Mutating a minibinder against a ParB-like protein

The target was a ParB-like protein from Pseudomonadota.

Target sequence: MRMVMQTLPINRIKVLNPRSRNPKVFNQLVASIAAVGLKRPITVTKSEILDGEQWYGLLCGEGRLTACKELGEEYIPCHIVEVSGDEGFLISLAENIARRKHTNLEILSAIRVLYERGYSEKDISRKIGLHQAYIRGILHLLREGEVRLIAGVEKGYLPIDVAVDISRAKEKKFKRLYPISTNNRS

Starting binder: DEEIERLARAATQKLFRGIQRRYGGRMSRRQKDRAYDLARRIVALLMDSEPPDELFKELHEVMNQ

The two are predicted to dock like this:
């Protein structure tokens, strides 16, 4: 990943995935930046050019960006990373999943998208921060699971790990009832 | 057979623990026994690709007694 260090106008940086924050922690951050300046650049990617001006999407550092806005800063130091269109979205998605609690629907959607884009189970595990065996189970559920199991997970009535266990048990039951060794029957 | 039963039992226990978390720790012994039985039956229905909706309704009623 290539990075370019550059100071950018805050009003050209868009926040794609806003987060709630602890007021006490945020106020400490504001006070720190006011006292000693911003020590770590935020991370952005180039997005579109509008009316001859380059715009940027925020990838990391929303608290620092918001703190600098509150302090009245016009510019902020940035690491500009160049990503393909898909990759920038996927990096932001994976980082958000890894850093905070998410609904079952969000987790399933993220894993489905990453897998369909060609990321391996190992890559998804590293990007999201969940164990590879867990990712494998979720992908099994998404491919082989019945509509009822997936719907129950998405609505929150059925924990993901329960649905995965049921899906695996159903697959083993099917194989027992129709074993390969009984020769081709239909 | 033993692996299928192990997976079903694990699913039942995980579902029961989820019920306990959702409804809190003030379950009576009767509620615990009933909830476990319902969890087992929900898993059995789902393994047979049948709708568990009535059992979830019954679970809700038992847990809000």
């Amino acid at each position: 990943m290539r990075m370019v260090m550059q100071t950018l106008p805050i009003n050209r940086i868009k926040v794609l995935n806003p987060r709630s924050r602890n007021p006490k922690v945020f106020n400490q951050l504001v006070a720190s930046i006011a006292a000693v300046g911003l020590k770590r650049p935020i991370t952005v990617t180039k997005s579109e050019i509008l009316d001859g001006e380059q715009w940027y999407g925020l990838l990391c550092g929303e608290g620092r960006l918001t703190a600098c806005k509150e302090l009245g800063e016009e510019y902020i130091p940035c690491h500009i990373v160049e990503v393909s269109g898909d990759e920038g979205f996927l990096i932001s998605l994976a980082e958000n999943i890894a850093r905070r609690k998410h609904t079952n629907l969000e987790i399933l959607s993220a894993i489905r998208v990453l897998y369909e884009r060609g990321y391996s189970e190992k890559d998804i595990s590293r990007k999201i921060g969940l164990h590879q065996a867990y990712i494998r189970g979720i992908l099994h559920l998404l491919r082989e699971g019945e509509v009822r199991l997936i719907a129950g997970v998405e609505k929150g009535y059925l924990p993901i790990d329960v649905a995965v266990d049921i899906s695996r048990a159903k697959e083993k039951k099917f194989k027992r009832l129709y074993p390969i060794s009984t020769n081709n029957r239909s | 057979d033993e692996e299928i039963e192990r997976l079903a039992r694990a699913a039942t226990q995980k579902l029961f623990r989820g019920i306990q978390r959702r409804y809190g720790g003030r379950m009576s012994r009767r509620q615990k026994d009933r909830a476990y039985d319902l969890a087992r039956r929900i898993v059995a229905l789902l393994m047979d690709s049948e709708p568990p909706d009535e059992l979830f309704k019954e679970l809700h009623e038992v847990m809000n007694q």

Every structure and binding effect described here was predicted by computer, not measured.

The first mutant carried L46Y, in the binder's second helix, and was predicted to strengthen binding. Leucine had rested against the target's R148, L149, L158 and I166, with a backbone hydrogen bond to K170. Tyrosine kept all of these, so its broad ring probably filled this largely hydrophobic patch better. L46Y was carried forward.

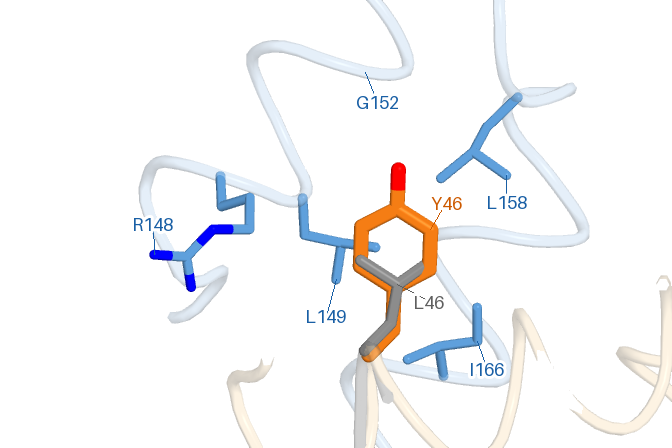
L46Y is shown with the old side chain in gray, the new one in orange, and target residues including R148, L149, L158 and I166 in blue. The close-ups each come from a single predicted structure, whose polar contacts are dashed; the text counts only contacts that most of the models share.

Next came I4M with K14R, both in the first helix, and the pair scored far below the best design so far. At binder position 4, methionine kept the target's K173 and reached A169, but lost K172 and R176. Arginine preserved lysine's salt bridge to the target's D165 and also lay against it. The lost contacts may have mattered, but neither mutation could be blamed alone.

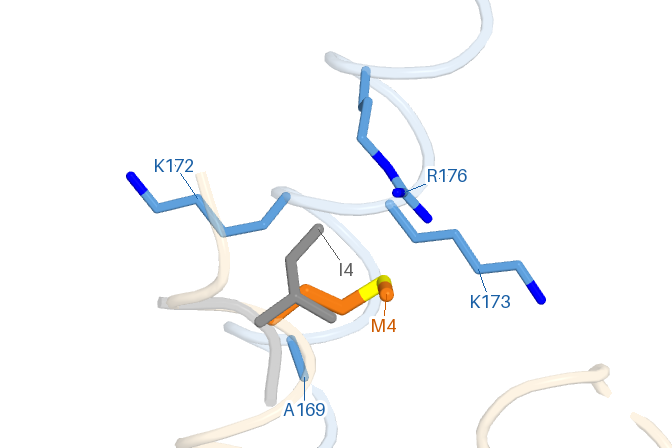
I4M is shown with the target's A169, K172, K173 and R176.

Combining L15V in the first helix with Y46R was predicted to be very damaging. The binder's L15 had touched the target's L158 and V162, and the mutant could not be placed reliably. Valine's shorter reach, or arginine's charge beside the target's R148, could have been responsible.

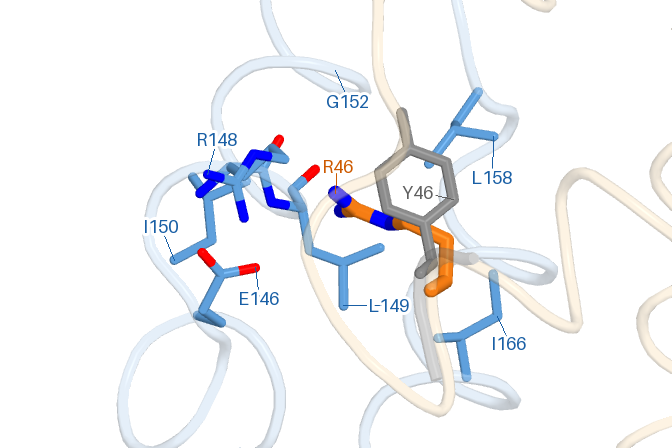
Y46R is overlaid on the earlier pose, near the target's R148, L149, L158 and I166.

The mutant with A11D and K14Y, both in the first helix, was expected to be a much weaker binder. Its position on the target was uncertain. A11 had only grazed the target's V162, D165 and I166, so aspartate may have put one negative charge beside another, while tyrosine could not replace K14's salt bridge to D165.

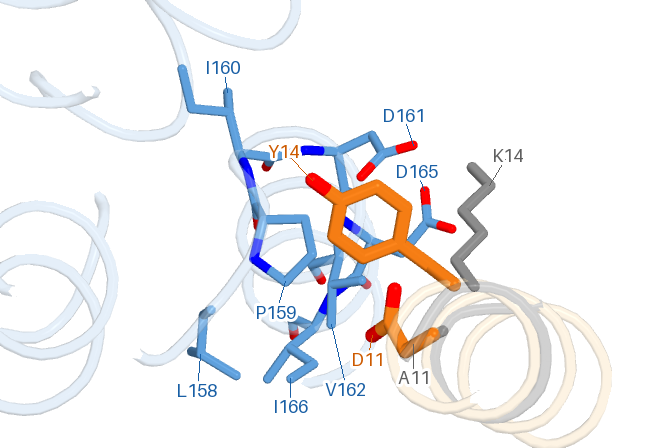
A11D and K14Y are overlaid on the earlier pose, near the target's D161, V162, D165 and I166.

I4K, together with M47R in the second helix, was predicted to weaken binding greatly. I4 had lain along the target's K172, K173 and R176, and M47 against its A169 and K170. No dependable complex emerged, plausibly because both mutations brought positive charge to an already positive surface.

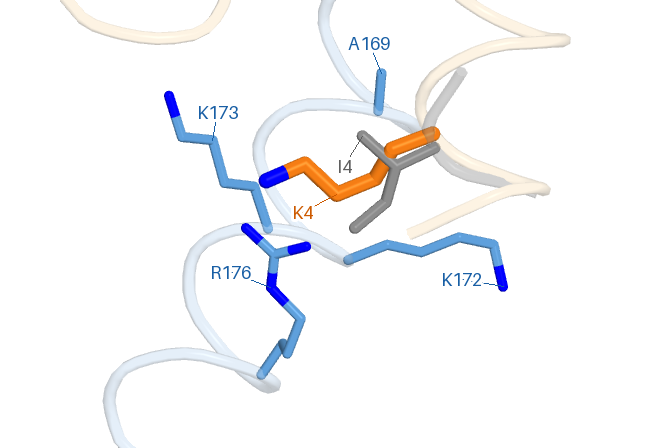
I4K is overlaid on the earlier pose, beside the target's A169, K172, K173 and R176.

V43M, in the second helix, scored below the best design so far. Methionine touched the target's I166, as valine had, but elsewhere the binder's L7 lost the target's R168, and its L15 lost V162. The longer side chain may have nudged the first helix out of place.

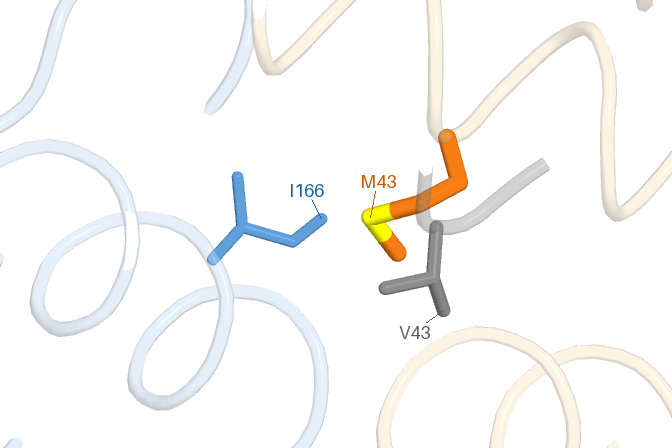
V43M is shown with the target's I166.

For E50M, in the loop after the second helix, the prediction was much weaker binding. Glutamate had only brushed the target's R148, yet the mutant had no trustworthy placement. So light a contact did not explain the result, though attraction between the opposite charges may have contributed.

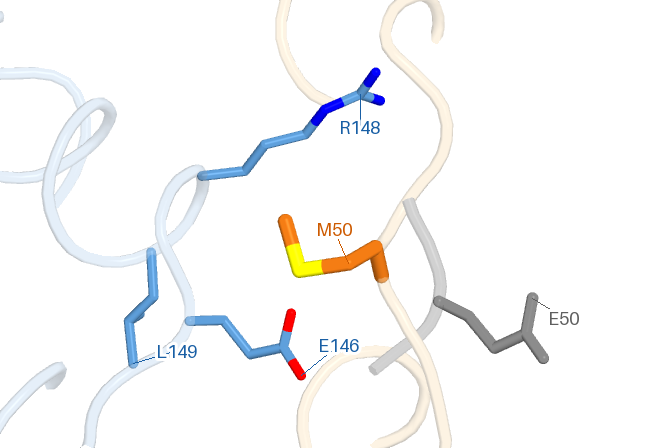
E50M is shown with the target's E146, R148 and L149.

Pairing I4Q with F56L, in the third helix, was predicted to be highly damaging. I4 had lined the target's K172, K173 and R176, and F56 had met its Y157. The binding arrangement became uncertain, perhaps because glutamine was too polar for the carbon stems of those basic residues, or because leucine offered no ring to the tyrosine.

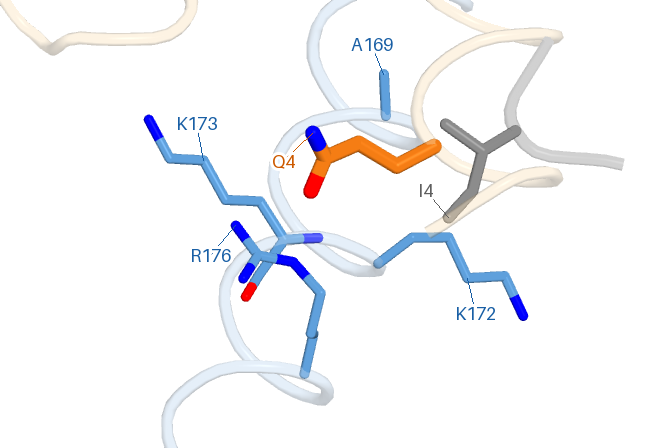
I4Q is shown with the target's A169, K172, K173 and R176.

E50L was expected to make a far weaker binder. With leucine replacing the loop glutamate near the target's R148, the complex could not be modelled with confidence. Two hydrophobic replacements had now fared alike, suggesting that the charge or polarity of E50 mattered.

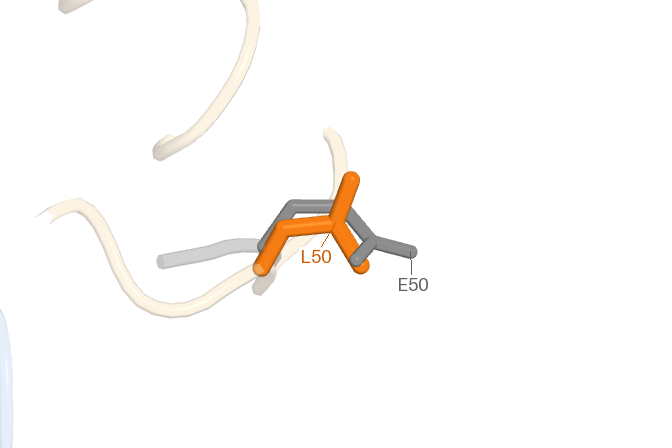
E50L is shown with no target residue close enough to draw.

The mutant carrying A10Q, in the first helix, and F56D scored far below the best design so far. A10 had scarcely reached the target's D165, while F56 had leaned on its Y157. No reliable placement was found. Glutamine may have crowded the interface, or aspartate may have been a poor substitute for the aromatic ring.

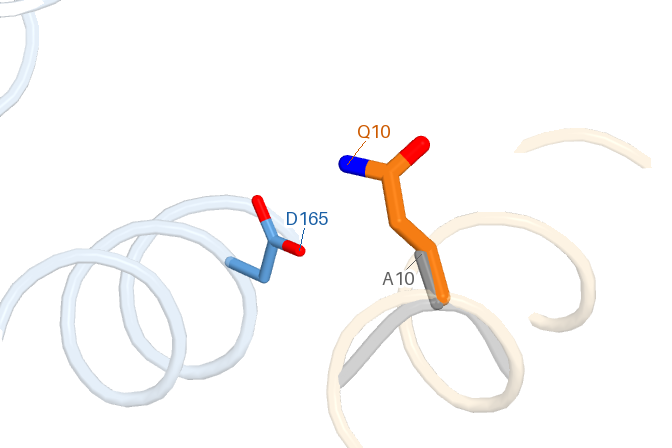
A10Q is overlaid on the earlier pose, beside the target's D165.

V43I was predicted to be tolerated, scoring about level with the best design so far. Isoleucine kept valine's contact with the target's I166. Given the methionine result, this second-helix position seemed to suit compact, branched side chains. Valine was retained.

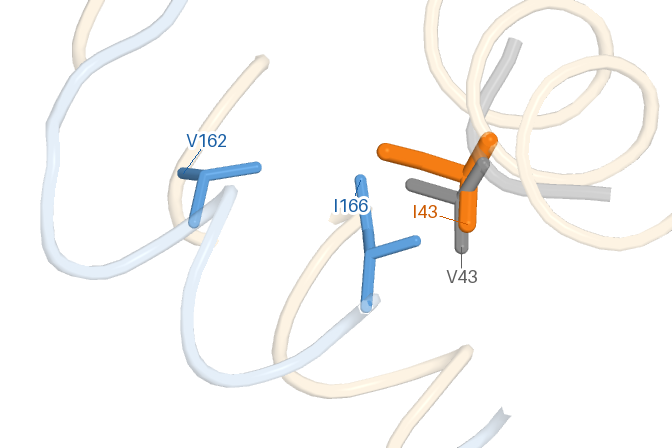
V43I is shown with the target's V162 and I166.

L7M, in the first helix, was predicted to be advantageous. Like leucine, methionine lay against the target's R168, A169 and K172, and the binder's P51 now also met the target's R148. A flexible chain may have settled better along the arginine and lysine stems. L7M joined L46Y in the best design so far.

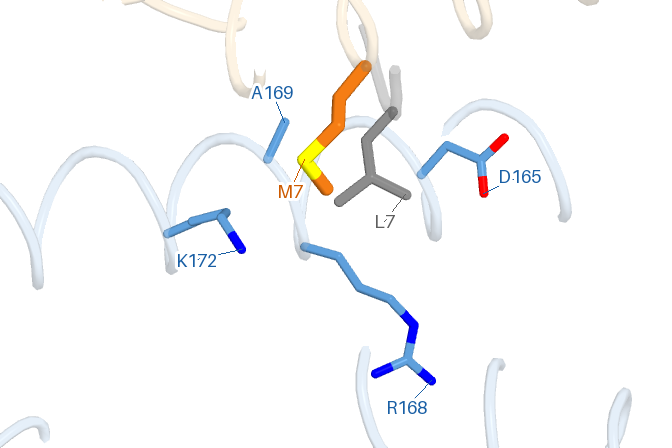
L7M is shown with the target's D165, R168, A169 and K172.

With L15I and Y46W, binding was predicted to weaken sharply. L15 had touched the target's L158 and V162, and Y46 had filled the neighboring patch, but the mutant's placement was unreliable. Tryptophan may have been too bulky, or isoleucine the wrong shape, and the two effects could not be separated.

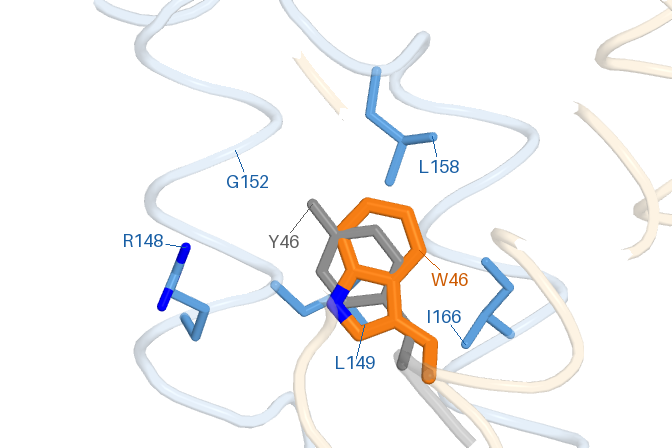
Y46W is shown with the target's R148, L149, G152, L158 and I166.

M47I with F56M was expected to give a weaker binder. Isoleucine still met the target's A169 and K170, and methionine still met its Y157, although the binder's P51 lost R148. With the direct partners unchanged, a poorer fit at either position was possible.

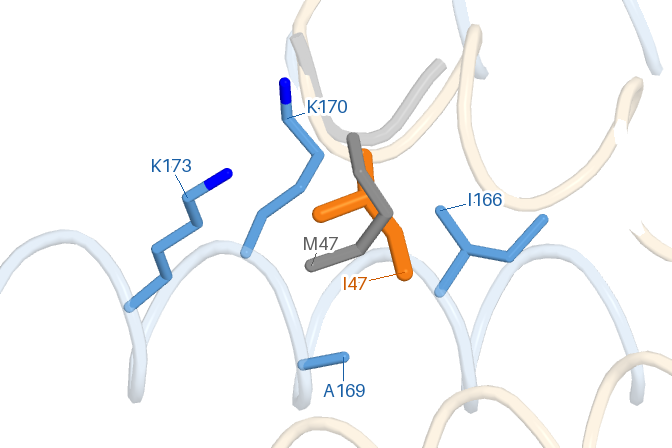
M47I is shown with the target's I166, A169, K170 and K173.

Y46E scored far below the best design so far. Tyrosine had covered the target's R148, L149, L158 and I166, and with glutamate there was no convincing complex. Despite the nearby arginine, this patch apparently needed a hydrophobic surface more than an opposite charge.

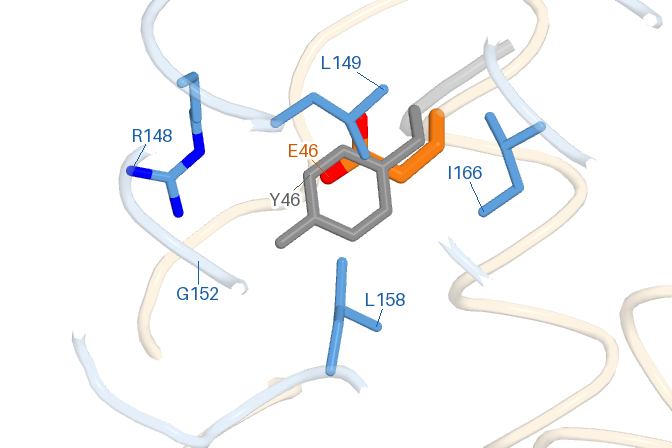
Y46E is shown with the target's R148, L149, G152, L158 and I166.

On its own, I4M was predicted to weaken binding. Isoleucine had touched the target's K172 and K173 in this design, whereas methionine kept only K173. K172 had also been lost when I4M was paired with K14R, suggesting that isoleucine's branched shape spanned these lysines better.

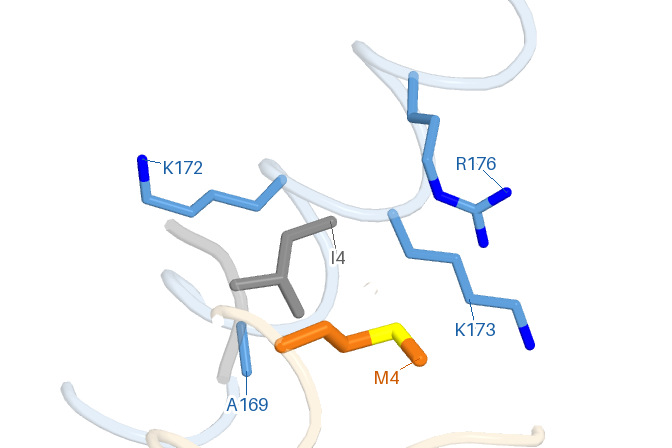
I4M is shown with the target's A169, K172, K173 and R176.

L15W, with P51D in the loop after the second helix, scored above the best design so far. Tryptophan kept leucine's contacts with the target's L158 and V162 and extended to P159. Aspartate only skimmed the target's R148, where proline had rested. Elsewhere, the binder's K14 gained the target's V162, and its H60 gained Y157. The larger ring or the negative charge near R148 could have helped, but neither was tested alone. Both mutations were kept.

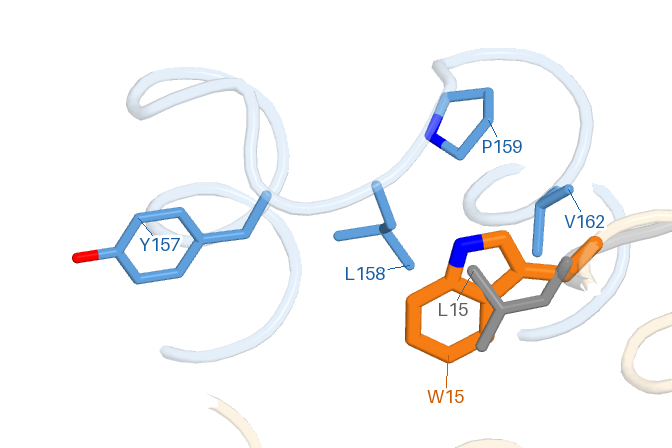
L15W is shown with the target's Y157, L158, P159 and V162.

That mutant, carrying L7M, L15W, L46Y and P51D, was the best overall. It had a confidently modelled interface and was expected to be a much stronger binder than the starting design.

Final binder: DEEIERMARAATQKWFRGIQRRYGGRMSRRQKDRAYDLARRIVALYMDSEDPDELFKELHEVMNQ

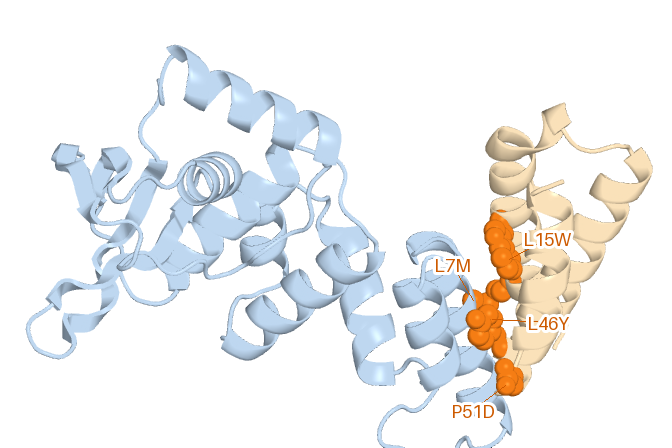
The final complex is shown with the target in pale blue, the binder in pale orange and the mutated side chains as orange spheres.

For this target, the predictions favored hydrophobic side chains of well-matched shape. On the binder, that meant tyrosine at 46 against the target's R148, L149, L158 and I166, valine or isoleucine at 43 against I166, and isoleucine at 4 and methionine at 7 along the basic stretch from R168 to K173. Tryptophan at 15, over the target's L158, P159 and V162, was favored in company with aspartate at 51. The binder's M47 and F56 stayed, though they were only ever changed in pairs.

Around these, the favored design placed complementary charges: the binder's D1, E3 and D48 formed salt bridges with the target's R176, K172 and K173, and its K14 with D165. Its S49 hydrogen-bonded to the target's R148 and K170. The predictions argued against glutamate at 46, methionine at 4 or 43, and hydrophobic replacements for E50. Less certainly, since the evidence came from double mutants, they disfavored adding positive charge opposite the target's basic residues or negative charge beside its D165.